The target was Activator of photopigment and puc expression, from Hyphomicrobiales.

Target sequence: MYRLFYMSTARRDLEKAEVNRMLAAAALKNSLMGITGAIGYDGERFAQILEGDKNDVTGLMETIRADNRHSGIVIIAEKTVERRIYEGWGMKHMDSLIFDDFESAMADA

Starting binder sequence: DEEDEALLREGLRLLARGSGDEPEAQFRRSMRALSRESSYQLSRALRAGDEEAFRRELRFARRAARLIIRQFIASQQ

Folding the sequences together gives this model.
């Protein structure tokens, strides 16, 4: 099991409704791929944790890097883990960037 | 800020050993990417005269760096 945490800069002209549609589509896609996680958005930046098979997470990251709705991707952490912490969440949506929550998630073995 | 100083010292100590393992390689990639993004965002804020955006980027960059350093230190234990 692989866990990856990244941040990115959202495109400036994204409206909230467009972001909500993006997140809903991502949650469905992640569920179909067996990927769980959480995402936060504060109007300026995305922060996301992805959990799943390493090859699947790595492949999804390539798709994420190509998405023109954001840029400036920074991988904060990635590690091999024994268990998911977002089991049952194709994408847990968080209303803001709460670094403490993401930091705690990456500290979990 | 004493907690940040301690994190920096420990991170630098571990880098000086130069293990060359995958966690160290990932740390270097992450810090390089953070540096590029922060430089871009700070420059943008300065050109726009947007003091709040500049201060916001400094806060986020500091917090991101702390997380990257903490993950690296944990990987070396």
């Amino acid at each position: 099991m692989y866990r990856l945490f990244y941040m990115s800069t959202a495109r400036r002209d994204l409206e909230k409704a467009e972001v909500n549609r993006m997140l809903a589509a991502a949650a469905l896609k992640n569920s179909l791929m067996g990927i769980t996680g959480a995402i936060g958005y504060d109007g300026e930046r995305f922060a996301q944790i992805l959990e799943g098979d390493k090859n699947d997470v790595t492949g999804l990251m390539e798709t994420i890097r190509a998405d023109n709705r954001h840029s400036g991707i920074v991988i904060i952490a990635e590690k091999t883990v024994e268990r998911r912490i977002y089991e049952g969440w194709g994408m847990k949506h968080m209303d803001s960037l709460i670094f403490d929550d993401f930091e705690s998630a990456m500290a979990d073995a | 800020d004493e907690e940040d100083e301690a994190l920096l010292r420990e991170g630098l100590r571990l880098l000086a050993r130069g293990s060359g393992d995958e966690p160290e390689a990932q740390f270097r990639r992450s810090m390089r990417a953070l540096s590029r993004e922060s430089s871009y965002q700070l420059s943008r804020a300065l050109r726009a005269g947007d003091e709040e955006a500049f201060r916001r980027e400094l806060r986020f960059a500091r917090r991101a760096a702390r997380l990257i350093i903490r993950q690296f230190i944990a990987s070396q234990q």

Every structure and outcome described here was computed, so all statements about binding are predictions rather than measurements.

Trial 1 introduced p.Phe60Arg/p.Leu67Tyr into the binder and scored far below the starting design, which remained the parent. In the binder's third helix, Phe60 had rested against target Arg45, Leu97 and Phe99, and Leu67 against target Phe5, Ile76, Phe99 and Glu103. The variant could not be placed on the target with confidence. A charge and a bulky phenol may have suited this largely hydrophobic surface poorly, though their effects could not be separated.

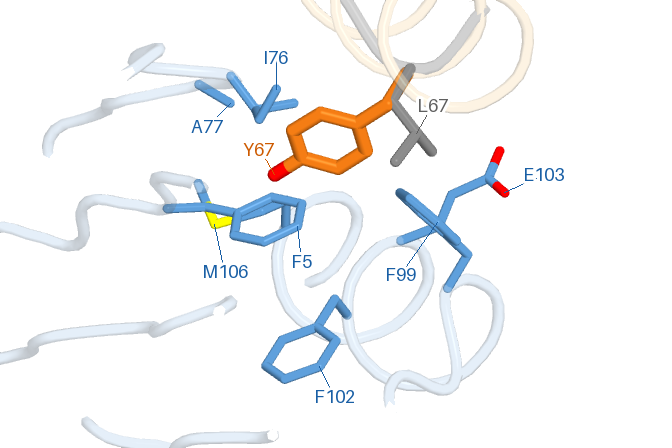
Binder p.Leu67Tyr, laid onto the parent's pose near target Phe5, Ile76, Phe99 and Glu103, with the old side chain gray, the new one orange and target residues blue. In every panel, a dashed line is a polar contact in that particular model; only those that persist from model to model count as bonds in the text.

Trial 2, p.Gln41Val, came out ahead in the prediction and became the parent. Gln41, in the binder's second helix, had hydrogen-bonded to target Thr9, whereas valine only grazed target Glu44 and Arg45. The hydrogen bond was evidently dispensable, but the contacts did not explain the gain.

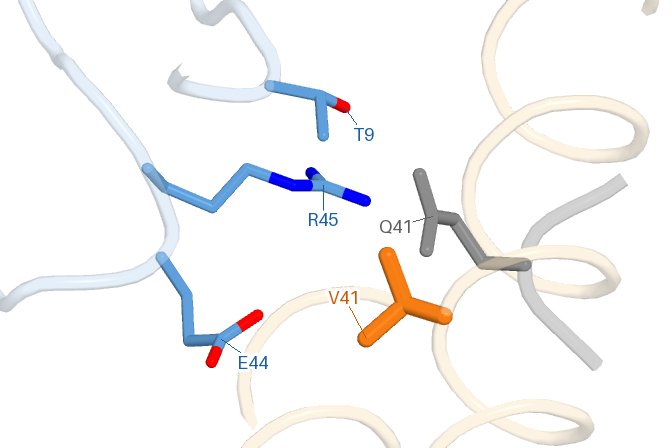
Binder p.Gln41Val with target Thr9, Glu44 and Arg45.

In trial 3, p.Arg56Ala scored below the parent and was dropped. Binder Arg56, in the third helix, had only brushed target Glu44, and alanine made no lasting contact. Farther away, binder Arg63 lost its salt bridge to target Glu103, and binder Gln71 its packing against target Glu78. Positive charge near an acidic target loop may have mattered more than the faint contact suggested.

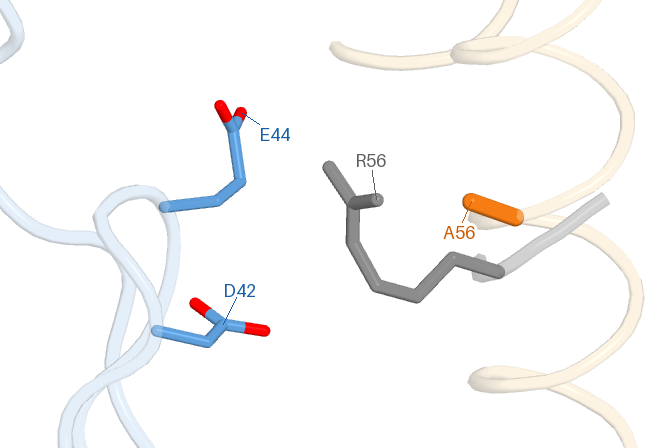
Binder p.Arg56Ala with target Asp42 and Glu44.

With p.Ser30Phe, trial 4 came out far behind in the prediction and was discarded. Ser30, in the binder's second helix, had hydrogen-bonded to the backbone of Ile75 in a target strand, and the variant had no reliable binding pose. Phenylalanine lacks the hydroxyl for that bond and probably crowded a spot where the chains ran close together.

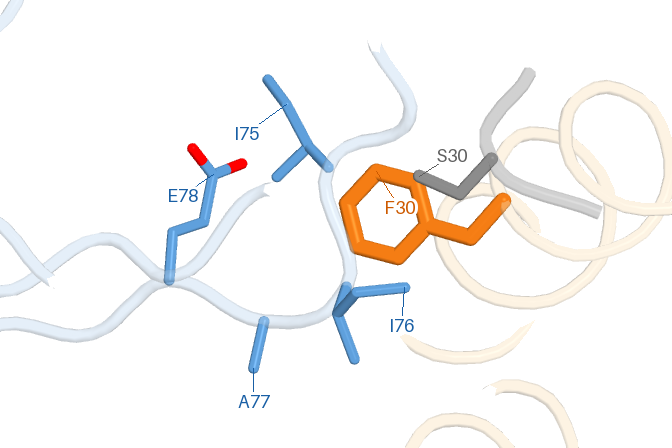
Binder p.Ser30Phe beside target Ile75, Ile76, Ala77 and Glu78.

Trial 5 tested p.Phe60Trp, which scored above the parent and was carried forward. In this parent, binder Phe60 had lain against target Met7, Arg45 and Phe99. Tryptophan kept those partners and also reached target Ala47 and Leu97, suggesting that the larger ring covered the hydrophobic patch more fully.

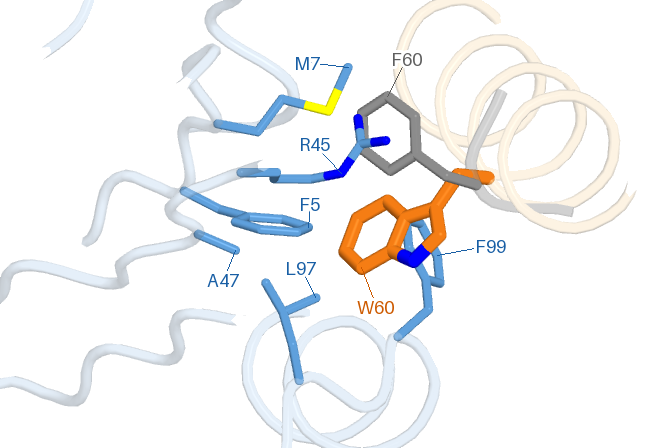
Binder p.Phe60Trp among target Met7, Arg45, Ala47, Leu97 and Phe99.

The mutation in trial 6, p.Phe72Tyr, came out level with the parent and was not kept. Neither ring at this position in the binder's third helix held a contact with the target, so the added hydroxyl had no apparent partner there.

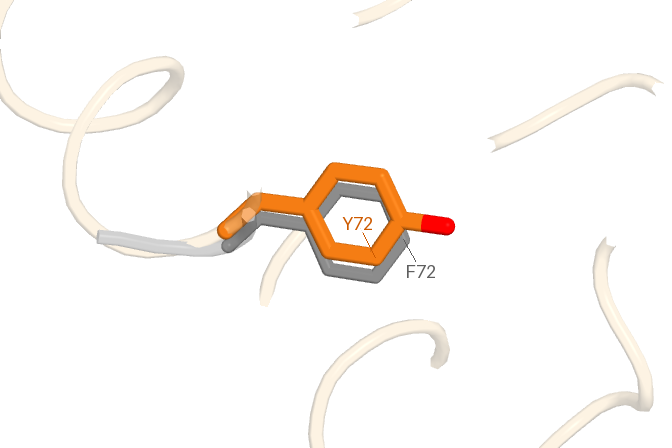
Binder p.Phe72Tyr, with no target residue close enough to draw.

Trial 7 combined p.Gln26Arg/p.Ala53Arg/p.Leu67Met and came out ahead in the prediction, making it the new parent. In the binder's second helix, Gln26 had skimmed target Ile75 and Glu78, and arginine skimmed only Glu78. In the third helix, Ala53 had made no stable contact, whereas Arg53 formed salt bridges with target Asp42 and Glu44, despite lying near target Arg45. Met67 kept the leucine's partners and added target Met106. Binder Arg56 also gained a bridge to target Asp42, while binder Trp60 lost its packing against target Arg45. Charge pairing and methionine's flexible reach were both plausible contributors, but neither was tested alone.

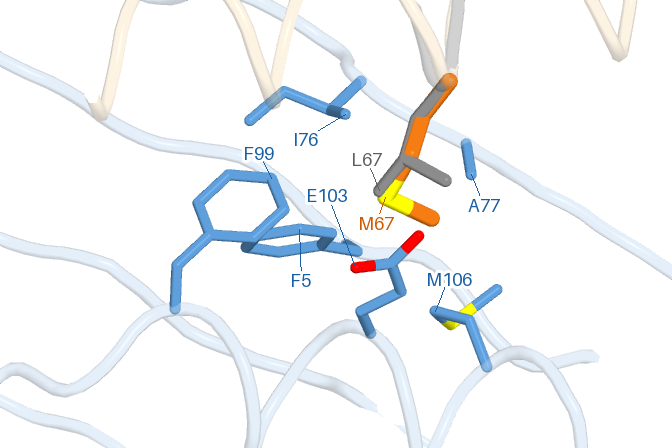
Binder p.Leu67Met with target Phe5, Ile76, Phe99, Glu103 and Met106.

In trial 8, p.Glu57Asp/p.Gln71Phe scored above the parent, and both mutations were retained. Binder Asp57 preserved the glutamate's salt bridge to target Arg45. Binder Gln71, late in the third helix, had touched target Ala77 and hydrogen-bonded to the backbone of target Glu78. Phenylalanine gave up that bond and settled between target strand residues Ile76 and Ala77 and helix residues Glu103, Met106 and Ala107. This broader nonpolar contact was the likelier source of the gain, although the aspartate and a reshuffling of salt bridges around target Asp42 and Glu44 could have contributed.

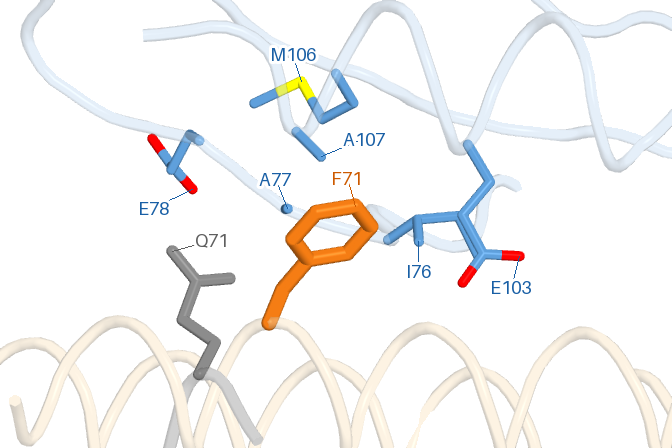
Binder p.Gln71Phe with target Ile76, Ala77, Glu78, Glu103, Met106 and Ala107.

Trial 9, p.Arg44Glu/p.Phe71Leu, came out behind in the prediction, and the parent stood. Arg44, in the binder's second helix, had leaned on target Arg12 despite their like charges, and glutamate formed no lasting contact in its place. Binder Leu71 kept most of the phenylalanine's partners but missed target Ile76, and binder Trp60 lost target Phe99. Either mutation could have been responsible, and the charge reversal did not produce the salt bridge it seemed to offer.

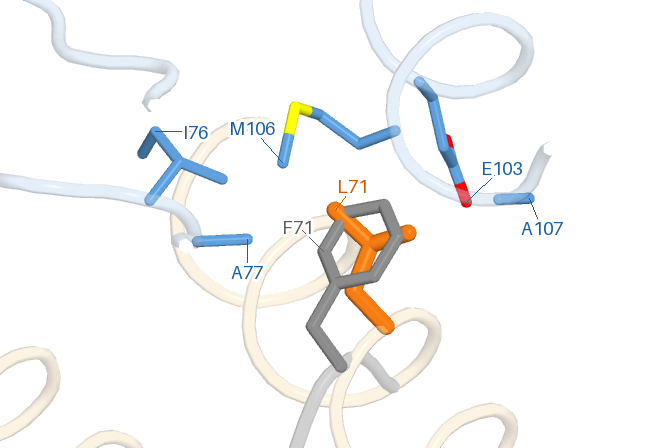
Binder p.Phe71Leu with target Ile76, Ala77, Glu103, Met106 and Ala107.

Trial 10 restored the starting residues with p.Trp60Phe/p.Phe71Gln, scored far below the parent and was set aside. Binder Trp60 had covered target Met7, Arg45, Val74 and Phe99, and phenylalanine lost Met7 and Val74 while picking up Leu97. Binder Gln71 regained its backbone bond to target Glu78 but let go of Ile76 and the target helix. The result agreed with trials 5 and 8, suggesting that broad aromatic packing was worth more than that hydrogen bond.

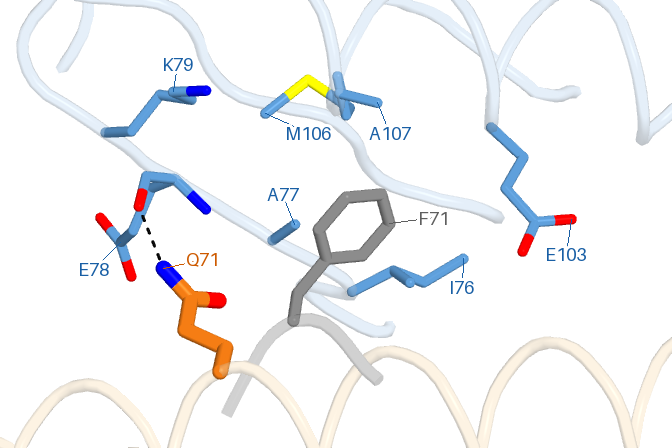
Binder p.Phe71Gln with target Ile76, Ala77, Glu78, Glu103, Met106 and Ala107.

For trial 11, p.Arg26Met/p.Arg70Tyr/p.Phe71Trp came out far behind in the prediction and was not adopted. Binder Arg26 had lain against target Glu78, near the like charge of target Lys54, and methionine packed against target Ile75 and Glu78. Binder Tyr70 lost the arginine's salt bridge to target Glu103, and binder Arg66 lost its own bridge to that residue. Binder Trp71 touched only target Ala77 and Met106. The larger ring may have fitted poorly, but the lost charge pairs were an equally plausible cause.

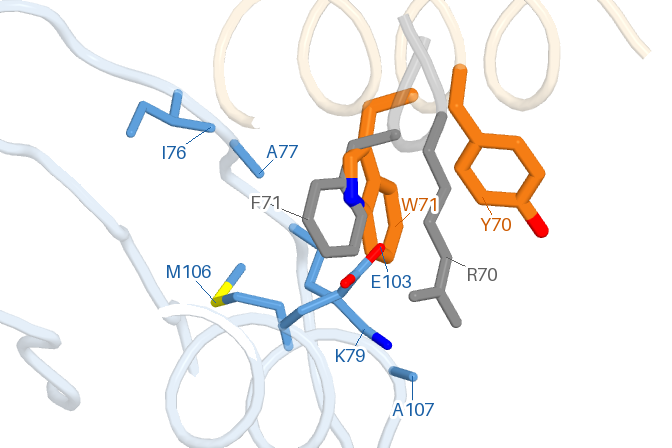
Binder p.Arg70Tyr/p.Phe71Trp with target Ile76, Ala77, Glu103, Met106 and Ala107.

In trial 12, p.Gly11Ile scored about even with the parent, which stayed in place. Neither residue, in the binder's first helix, engaged the target. Binder Arg66 again lost its bridge to target Glu103, here without an evident penalty, so that bridge alone seemed to matter little.

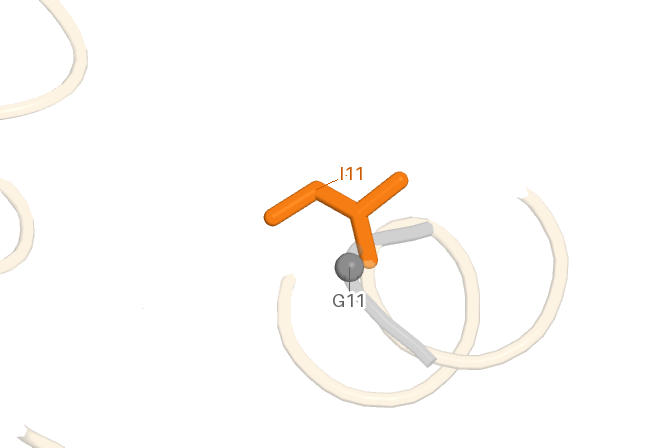
Binder p.Gly11Ile, with no target residue within drawing range.

The combination in trial 13, p.Asp57Glu/p.Arg63Ile/p.Met67Ile, scored far below the parent and was discarded. Binder Glu57 still paired with target Arg45, and binder Ile67 matched the methionine's contacts with target Phe5, Ile76 and Glu103. Binder Ile63 kept the arginine's packing against target Phe99 but could not replace its salt bridges to target Asp100 and Glu103. Binder Trp60 also lost target Met7 and Val74. The missing charge was a likely contributor, and the branched isoleucines may have disturbed the helix's seating.

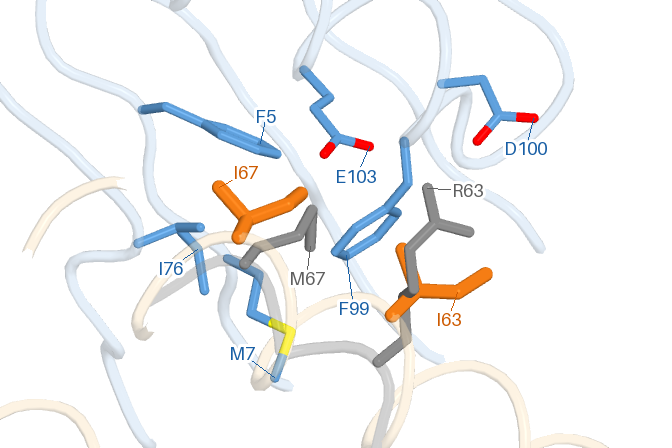
Binder p.Arg63Ile/p.Met67Ile with target Phe5, Ile76, Phe99, Asp100 and Glu103.

Trial 14 made p.Arg63Trp alone, came out behind in the prediction and left the parent unchanged. Tryptophan packed against target Phe5, Met7 and Phe99 but forfeited the bridges to target Asp100 and Glu103. Meanwhile, binder Trp60 lost target Phe99 and binder Met67 lost target Phe5, as though the new ring competed with them. Arginine probably suited this boundary because its aliphatic stem could pack while its tip paired with the acids.

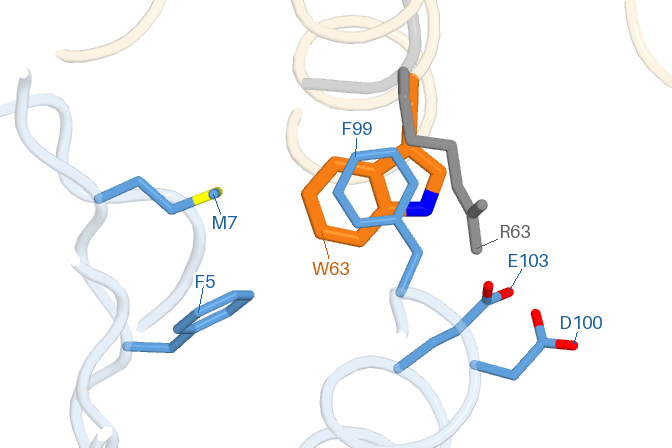
Binder p.Arg63Trp with target Phe5, Met7, Phe99, Asp100 and Glu103.

With p.Glu5Arg/p.Ile69Leu, trial 15 came out on a par with the parent and was not carried forward. These positions, in the binder's first and third helices, made no persistent target contact before or after mutation.

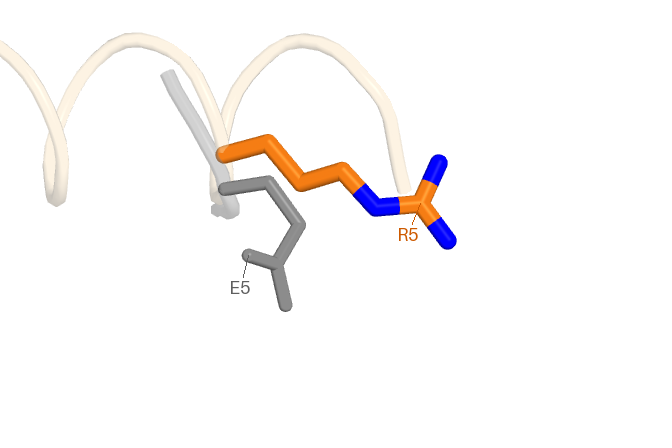
Binder p.Glu5Arg, with no target residue near enough to show.

Trial 16, p.Glu37Asn, scored level with the parent and was not retained. Glu37, in the binder's second helix, had hydrogen-bonded to target Thr9 and rested on target Gly72. Asparagine kept the Thr9 bond, added one to the Gly72 backbone and touched target Val74, which binder Trp60 lost. Hydrogen bonding without a negative charge appeared sufficient here.

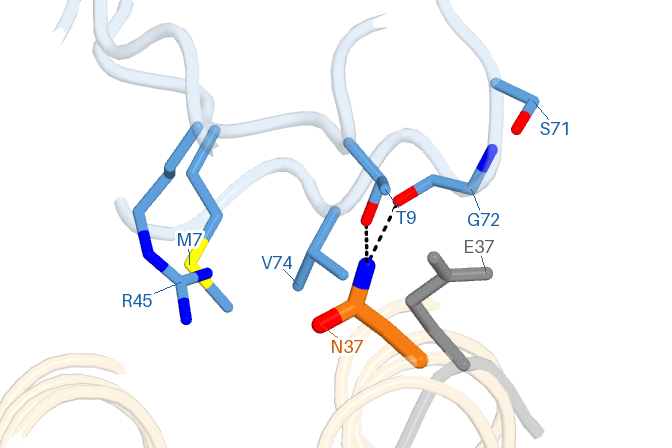
Binder p.Glu37Asn with target Thr9, Gly72 and Val74.

In trial 17, p.Leu34Phe/p.Arg53Leu came out roughly tied in the prediction, so the parent remained. Leu34, in the binder's second helix, had packed against target Val74, which phenylalanine hardly reached. Binder Leu53 gave up the salt bridge to target Glu44 but also removed a positive charge near target Arg12. Binder Arg44 and Arg56 gained bridges to target Glu44 and Asp42, respectively, and may have compensated.

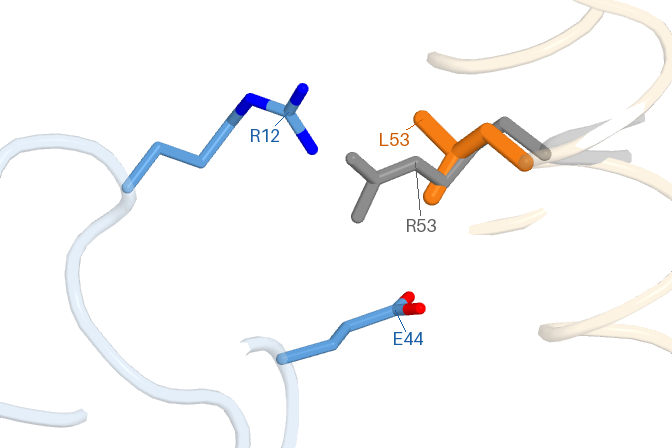
Binder p.Arg53Leu with target Arg12 and Glu44.

Trial 18 introduced p.Arg53Gln/p.Ala64Arg, scored far below the parent and was dropped. Binder Gln53 lost the bridge to target Glu44, much as leucine had. Ala64, in the binder's third helix, had just grazed target Ile76, whereas arginine pressed against target Met7 and Ile76, close to the like charge of target Arg45. Binder Ala33 and Trp60 both lost target Val74. Since trial 17 had tolerated the loss of Arg53, the bulky charge at position 64 was the likelier cause.

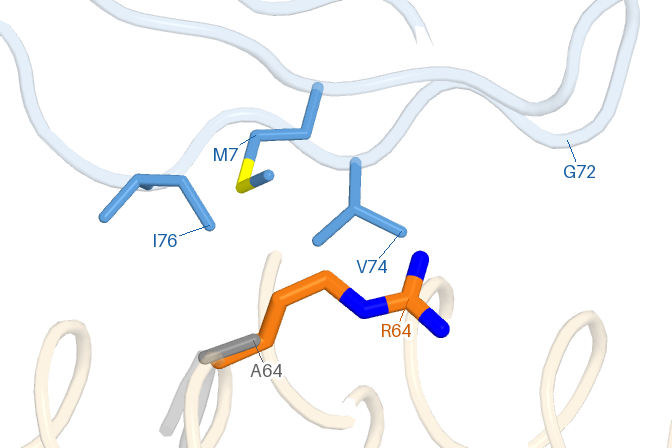
Binder p.Ala64Arg with target Met7, Val74 and Ile76.

Trial 19, p.Ala64Val, scored about the same as the parent and was not kept. Valine packed more fully against target Ile76 than alanine had, while binder Trp60 lost target Val74. The site seemed to accept a slightly larger nonpolar residue without rewarding it.

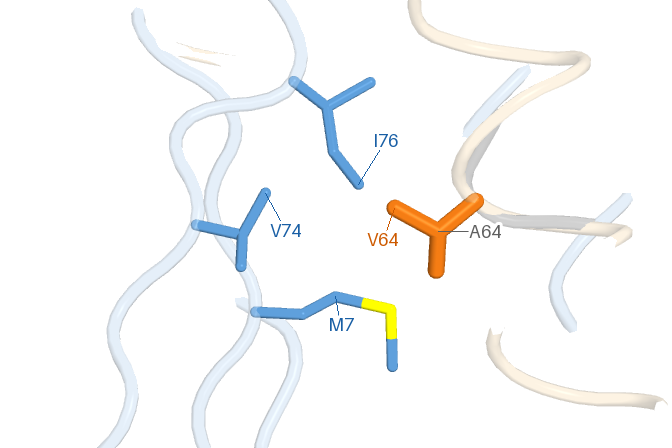
Binder p.Ala64Val with target Met7, Val74 and Ile76.

The best design overall was that of trial 8, carrying p.Gln26Arg/p.Gln41Val/p.Ala53Arg/p.Glu57Asp/p.Phe60Trp/p.Leu67Met/p.Gln71Phe. It came out far ahead of the starting design in the prediction, with a confidently modelled interface.

Final binder sequence: DEEDEALLREGLRLLARGSGDEPEARFRRSMRALSRESSYVLSRALRAGDEERFRRDLRWARRAARMIIRFFIASQQ

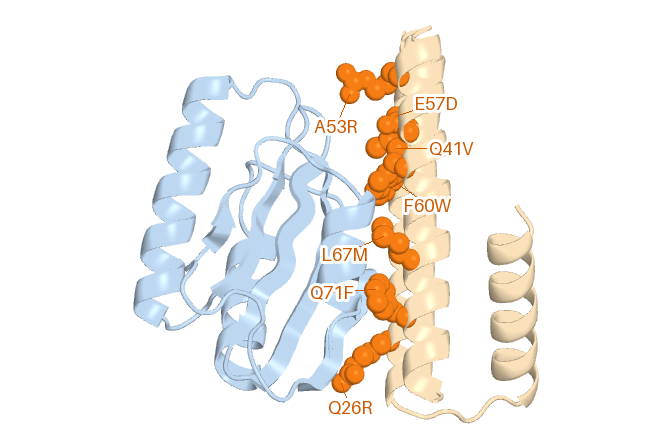
The whole final complex, with the target pale blue, the binder pale orange and side chains that differ from the start as orange spheres.

The predictions favored a binder whose third helix laid a hydrophobic stripe across the target. Binder Trp60 covered target Met7, Val74 and Phe99, binder Met67 and Ile68 met target Ile76, and binder Phe71 spanned the strand and helix around target Ala77 and Met106. Tryptophan at 60 had direct support, whereas Met67 and Phe71 were only tested alongside other mutations. Binder position 64 seemed to need a small nonpolar side chain.

Around that stripe, the predictions favored complementary charges: binder Arg63 and Arg70 toward the acidic target helix bearing Asp100 and Glu103, binder Arg56 near target Asp42 and Glu44, and an acid at binder position 57 facing target Arg45. On the binder's second helix, they favored small, polar Ser30 against the backbone of target Ile75 and valine over glutamine at 41, and accepted either glutamate or asparagine at 37 as a partner for target Thr9.

The predictions argued against bulk at binder position 30, hydrophobic replacements for Arg63 and removal of Arg56. Variants that put arginine into the stripe at 60 or 64, or replaced Phe71, also fell behind, though always with other mutations present. Changes at binder positions away from the target brought no predicted gain.